# Minibinder variants against a DUF2127 domain-containing protein

The target is a DUF2127 domain-containing protein from Dehalococcoidia bacterium.

Target sequence: MSREALRILKAVFWAVFALDGLFSALFTYRWIRALLKLPGPEAYHLVVALFLIPPERVLRIGGTVQFLVGLINLARALGLARFPRPSARRPS

Starting binder: SKEELKKLAKELEELFIKLPKLIFKLIKEYADGGGDGSPKTRAKLIKEISKITKKIIKVAYKYLEVIDEIEAA

A model of the two together, with the target as the first chain:
């Protein structure tokens, strides 16, 4: 797998991770319901159902944290791909 | 109501505690393939795991129905 393909894969992973966090924070139970209705193996549905155990407030806070972590890591993946050690920002 | 949500969340939690215990027993049945690894015992454990899984999903949908009632109010 090429270096560019690996960077794209990392960026896609973190973008999906961030979107899941955002939707959990904004929609919470509507998002969980949508995920539960998707076809998949029983293990997938069990993981989705697990998110009903914490209180709503915990789910929204957790979603917000996940969104921020996802954004930060997405920026790192894109920055590392485009701006490795920004020597251009240090005019020496 | 919030009381019903807490009851359903507790029920989910209890089922999620029970499920790994059954899975571990199933893994042990395969690992102890001597006298303890009967096909009937494995079939019974698989059925019980499936039953618990289906109950988890049913309770999850009931939880979401209660959420809908609260949001509609």

All structures and binding outcomes here come from prediction, and none from measurement.

## Position 13 and target I53

The first variant carries E13V, in helix 1 of the binder, where the glutamate lies against target I53. The change is expected to improve binding. Valine keeps that contact, and binder Y61 gains a hydrogen bond to the backbone of target L36. A small nonpolar side chain probably suits an isoleucine neighbor better than a charged one does. This variant becomes the incumbent, the best design so far, on which further changes are made.

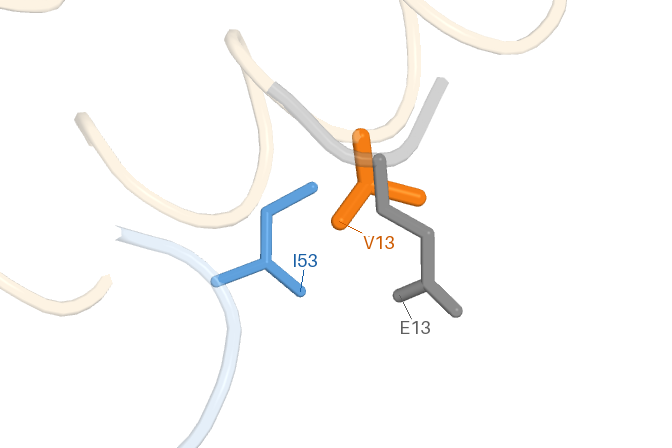
E13V beside target I53, with the old side chain in gray, the new one in orange and the target in blue. Each close-up shows one of several predicted models, with close polar atoms joined by dashes; a bond that most other predictions lack is treated as absent in the text.

V13W replaces that valine, which rests on target I53, with a large aromatic residue. The prediction is that this is probably a worse binder. Tryptophan also reaches I53 but finds no additional partner, suggesting that the site has little use for extra bulk. V13 stays.

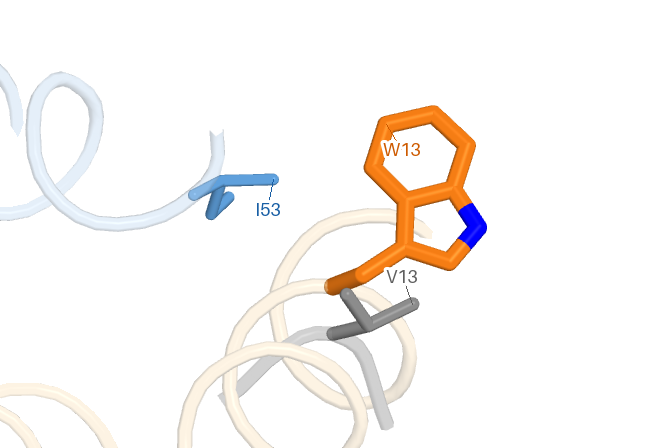
V13W, with target I53.

## Along helix 2

T41I alters a helix 2 threonine that has no steady contact with the target. With it installed, the binder is predicted to be about equivalent to the incumbent. Isoleucine finds no lasting contact either, which may explain the indifference, and the change is not kept.

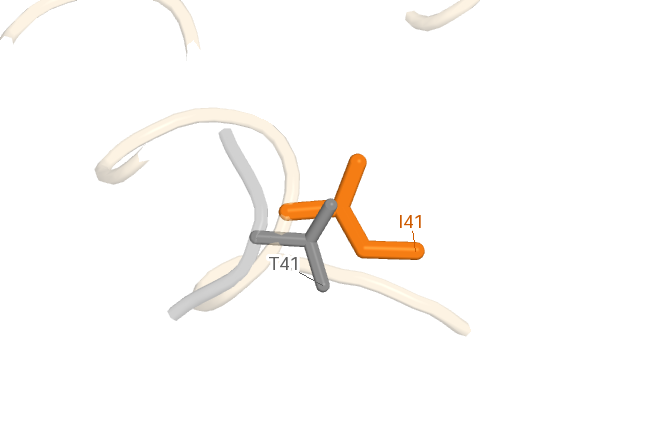
T41I, with no target residue near enough to be drawn.

L64F changes a binder leucine that nestles against target Y29, R33 and L52 and forms a backbone hydrogen bond with R33. It is expected to weaken binding greatly. The variant cannot be placed reliably on the target. A rigid phenyl ring may be too large for the space that leucine fills, and L64 is retained.

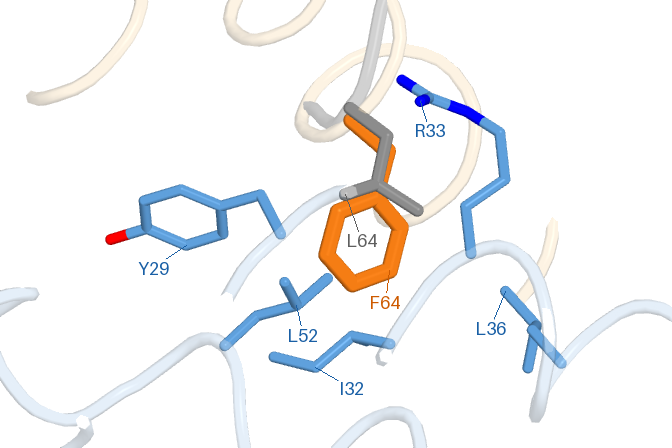
L64F, overlaid on the earlier design's pose, with target Y29, I32, R33, L36 and L52.

The next variant combines V13A, I56M, Y61W and Y63F. In the incumbent, V13 touches target I53, I56 touches target L46, Y61 both packs against and hydrogen-bonds to target L36, and Y63 lies against target Y29 and L52. The computed verdict is a much worse binder, and no dependable binding mode emerges. Losing the Y61 hydroxyl or reshaping the nonpolar contacts could contribute, but the effects cannot be separated. The set is discarded.

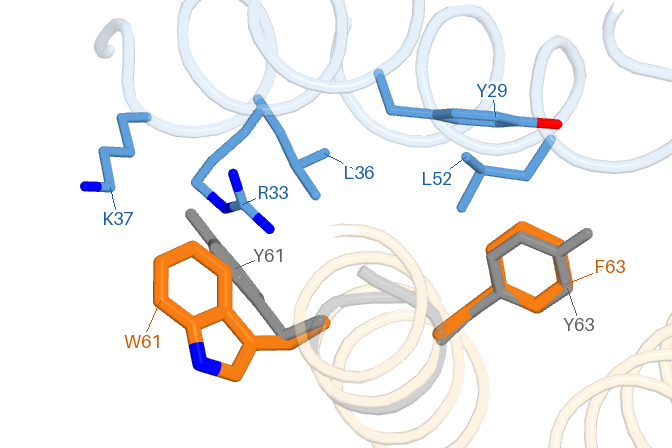
Y61W and Y63F, overlaid on the earlier design's pose, with target Y29, R33, L36, K37 and L52.

## The face of helix 1 and the tip of helix 2

L12I swaps a helix 1 leucine, in contact with target L52, for its isomer. With this change, the binder is predicted to be far inferior, and its position on the target becomes uncertain. Since size and hydrophobicity are preserved, shape may be responsible: isoleucine branches next to the backbone and fits a helix differently. L12 stays.

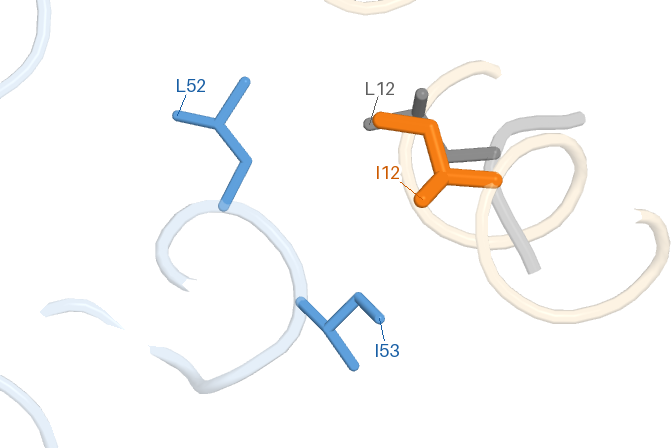
L12I, with target L52 and I53.

F16N replaces the helix 1 phenylalanine that spans target L46, A49, L50 and I53. It is expected to weaken binding sharply, and the model yields no trustworthy complex. A short polar amide probably cannot cover this nonpolar patch as the ring does. The incumbent keeps F16.

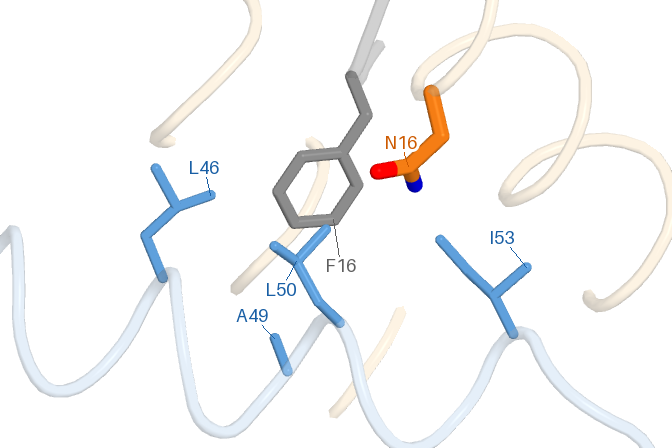
F16N, with target L46, A49, L50 and I53.

L12S puts a small polar residue in place of the binder leucine touching target L52. This is probably a much worse binder, according to the prediction, and again lacks a well-defined placement. Taken with L12I, the result suggests that both the nonpolar bulk and the shape of leucine matter. Serine is not adopted.

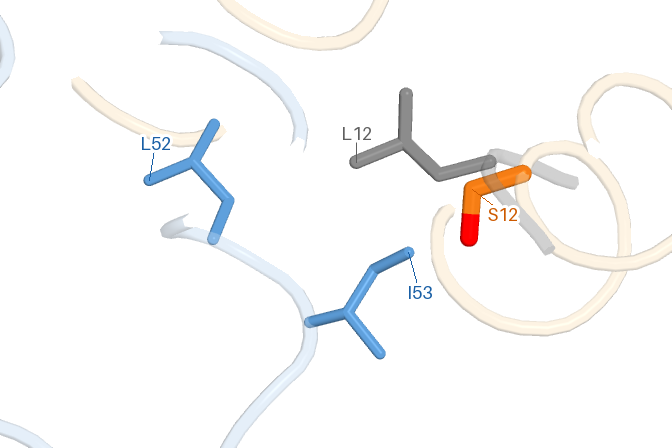
L12S, overlaid on the earlier design's pose, with target L52 and I53.

E71F, near the end of helix 2, removes a binder glutamate that sits close to the like charge of target E56. With phenylalanine installed, the binder is predicted to be far inferior, with no reliable docking arrangement. Relieving charge repulsion would ordinarily help, so the contacts do not explain this result. E71 remains in the incumbent.

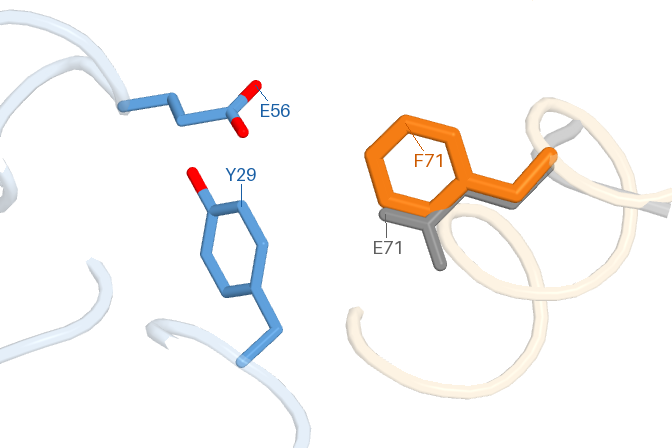
E71F, with target Y29 and E56.

## Helix 1 against target L46 to I53

A9T changes a helix 1 alanine that makes no steady target contact. It is expected to improve binding substantially. Threonine only grazes target I53, which seems too little to account for so large a gain. It may subtly adjust how the helix sits, though the contacts do not establish this. The variant, carrying T9 and V13, becomes the incumbent.

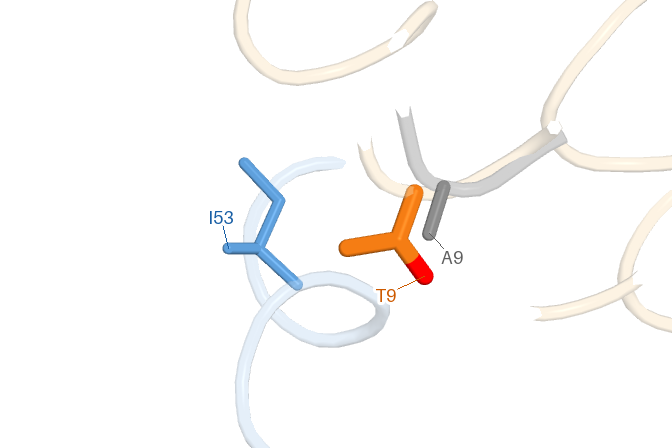
A9T, with target I53.

L12N replaces a leucine that, in this incumbent, touches both target L52 and I53. The prediction points to a worse binder. Asparagine loses L52 and only brushes I53, consistent with a preference for leucine's shape and nonpolar surface. The penalty is milder than for L12I or L12S, but those were compared with a different incumbent. L12 is kept.

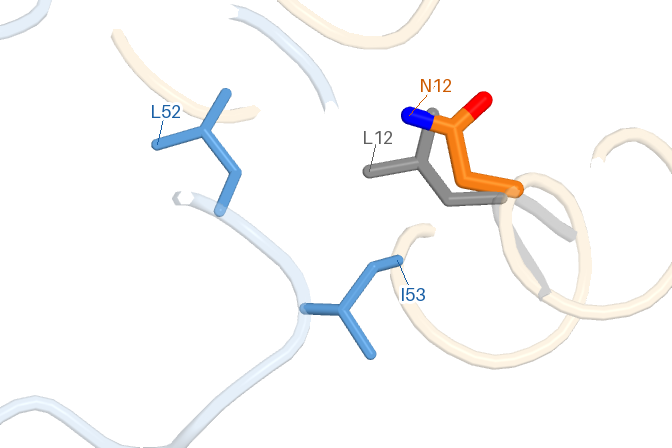
L12N, with target L52 and I53.

V13N places an amide where the binder's valine meets target I53. With it installed, the binder is predicted to be far inferior. Asparagine makes only glancing contact with I53, while binder F16 loses target L46 and binder L64 loses target L52, so the disturbance reaches both helices. Together with the glutamate and tryptophan results, this suggests a site suited to a compact nonpolar residue. V13 stays.

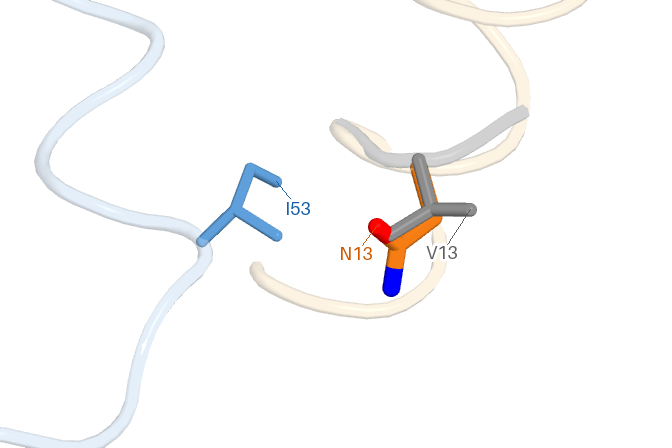
V13N, with target I53.

F16H substitutes a smaller, polar ring for the phenylalanine covering target L46, A49, L50 and I53. It is expected to weaken binding greatly. Histidine still lies against A49 and L50 and forms a hydrogen bond to the L46 backbone, but no longer packs against L46 or I53. As with F16N, the likely cost is lost nonpolar coverage, which the new bond does not appear to repay. The change is dropped.

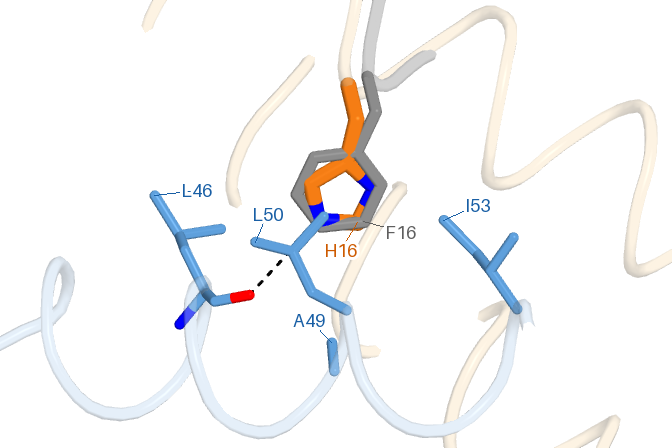
F16H, with target L46, A49, L50 and I53.

## Helix 2 from target E42 to Y29

I57D introduces a negative charge where a helix 2 isoleucine leans on target H45. The computed assessment is that this is probably a worse binder. Aspartate scarcely reaches H45, and its carboxylate is likely a poor match for the nearby target L36, L46 and A49. I57 is retained.

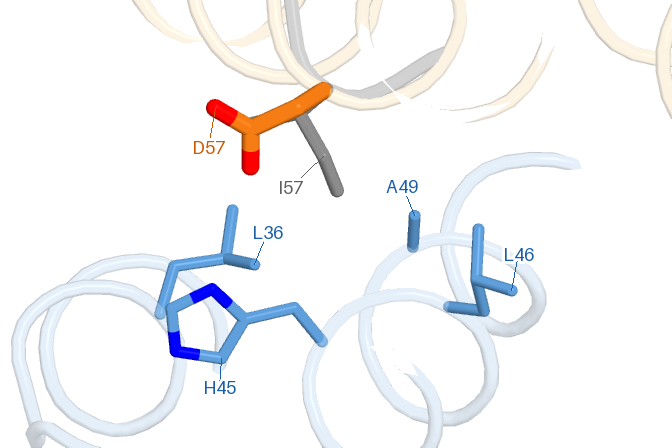
I57D, with target L36, H45, L46 and A49.

The next variant combines T53S, Y63K, E65D and E71N. Beforehand, binder T53 rests on target E42 and L46, Y63 rests on target Y29 and L52, and E65 and E71 lightly touch target R33 and Y29, respectively. With all four changes installed, the binder is predicted to be superior.

Binder S53 keeps the threonine's partners, K63 trades the tyrosine's packing for a hydrogen bond to the target L52 backbone, D65 forms a salt bridge with target R33, and N71 has no steady contact. Elsewhere, binder I57 gains target L46 and binder L12 loses target L52. The new polar interactions may outweigh the lost packing, but no single change can be credited. All four pass into the new incumbent.

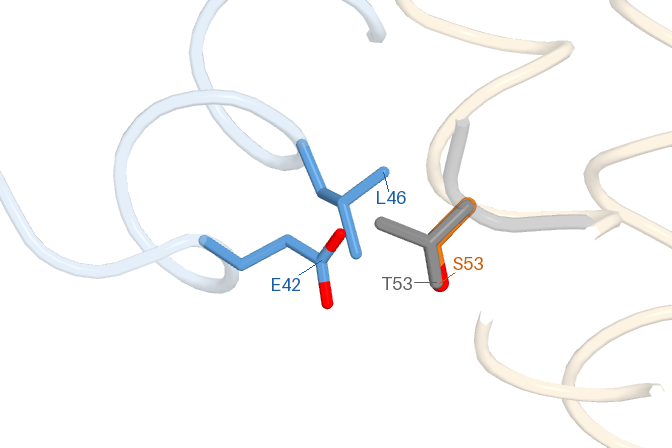
T53S, with target E42 and L46.

S50P, S53P, K54I and L64I are then made together. In the incumbent, binder S50 and K54 skim target E42, S53 lies against target E42 and L46, and L64 contacts target Y29, R33 and L52. The combination is expected to weaken binding severely.

P50 has no steady contact, P53 and I54 keep their predecessors' contacts, and I64 retains R33 and L52 but loses Y29 and the backbone hydrogen bond. Binder T9 and L12 settle against target I53, while binder I57 loses target L46 and the salt bridge from D65 to target R33 disappears. Two prolines could distort helix 2, although the altered shape at position 64 may also contribute. None of the changes is kept.

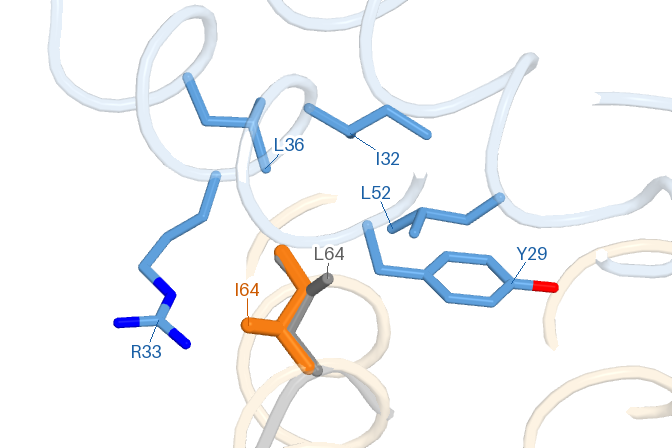
L64I, with target Y29, I32, R33, L36 and L52.

D65P replaces the binder aspartate that forms a salt bridge with target R33. The prediction indicates a much worse binder. Proline makes no steady target contact, and the neighboring L64 loses target Y29, although binder L12 gains target I53. The change probably costs both the charge pairing and local helix geometry, since proline lacks a backbone amide hydrogen. D65 stays.

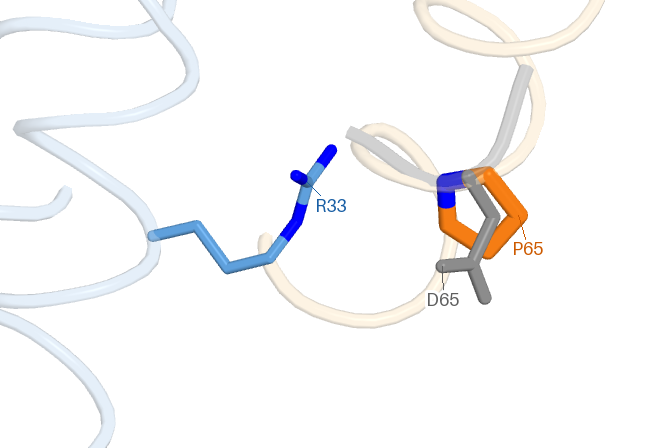
D65P, with target R33.

Another variant joins F16H, K54R, D65P and I67R. In the incumbent, F16 covers target L46, A49, L50 and I53, K54 grazes target E42, D65 pairs with target R33, and I67 lies against target Y29. With these changes installed, the binder is predicted to be far inferior, and no credible complex is obtained. F16H and D65P each carry a large predicted penalty alone, so the result says little about either arginine. The incumbent stands.

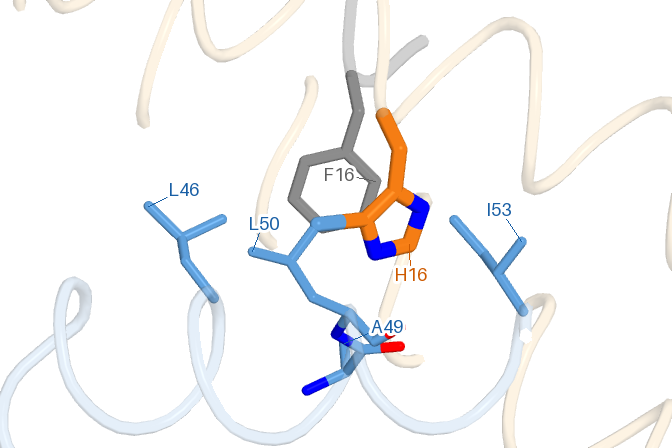
F16H, with target L46, A49, L50 and I53.

## What the target wants from a binder

The best design carries A9T, E13V, T53S, Y63K, E65D and E71N. It is predicted to bind far better than the starting design, and its interface is modelled with confidence.

Final binder: SKEELKKLTKELVELFIKLPKLIFKLIKEYADGGGDGSPKTRAKLIKEISKISKKIIKVAYKKLDVIDEINAA

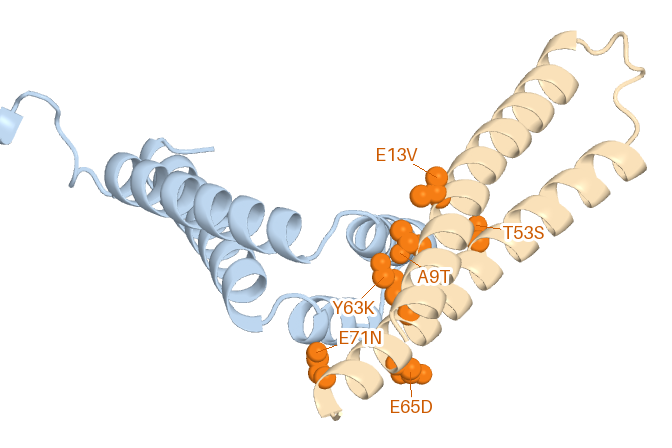
The whole final complex, with the target in pale blue, the binder in pale orange and side chains that differ from the start as orange spheres.

On helix 1, the predictions favor a broad nonpolar ring, F16, over target L46, A49, L50 and I53, and a compact nonpolar residue, V13, against target I53. They also favor threonine over alanine at position 9 and leucine at position 12, although neither is among the final design's main contacts.

On helix 2, they favor nonpolar I57 against target H45 and L46, and leucine at position 64 among target Y29, R33 and L52. Binder I56, Y61 and I67 add packing against target L46, L36 and Y29, respectively, and S53 meets target E42 and L46. Acidic D65 and D68 pair with target R33, while Y61 and K63 hydrogen-bond to the backbones of target L36 and L52. Of these supporting residues, only D65 is tested alone, and only against proline.

The predictions disfavor polar replacements at binder positions 12, 13, 16 and 57, isoleucine at 12, bulky aromatics at 13, 64 and 71, and proline in the contacting stretch of helix 2. Overall, they favor closely fitted nonpolar side chains on the target's hydrophobic surface, flanked by backbone-directed hydrogen bonds and negative charge near target R33.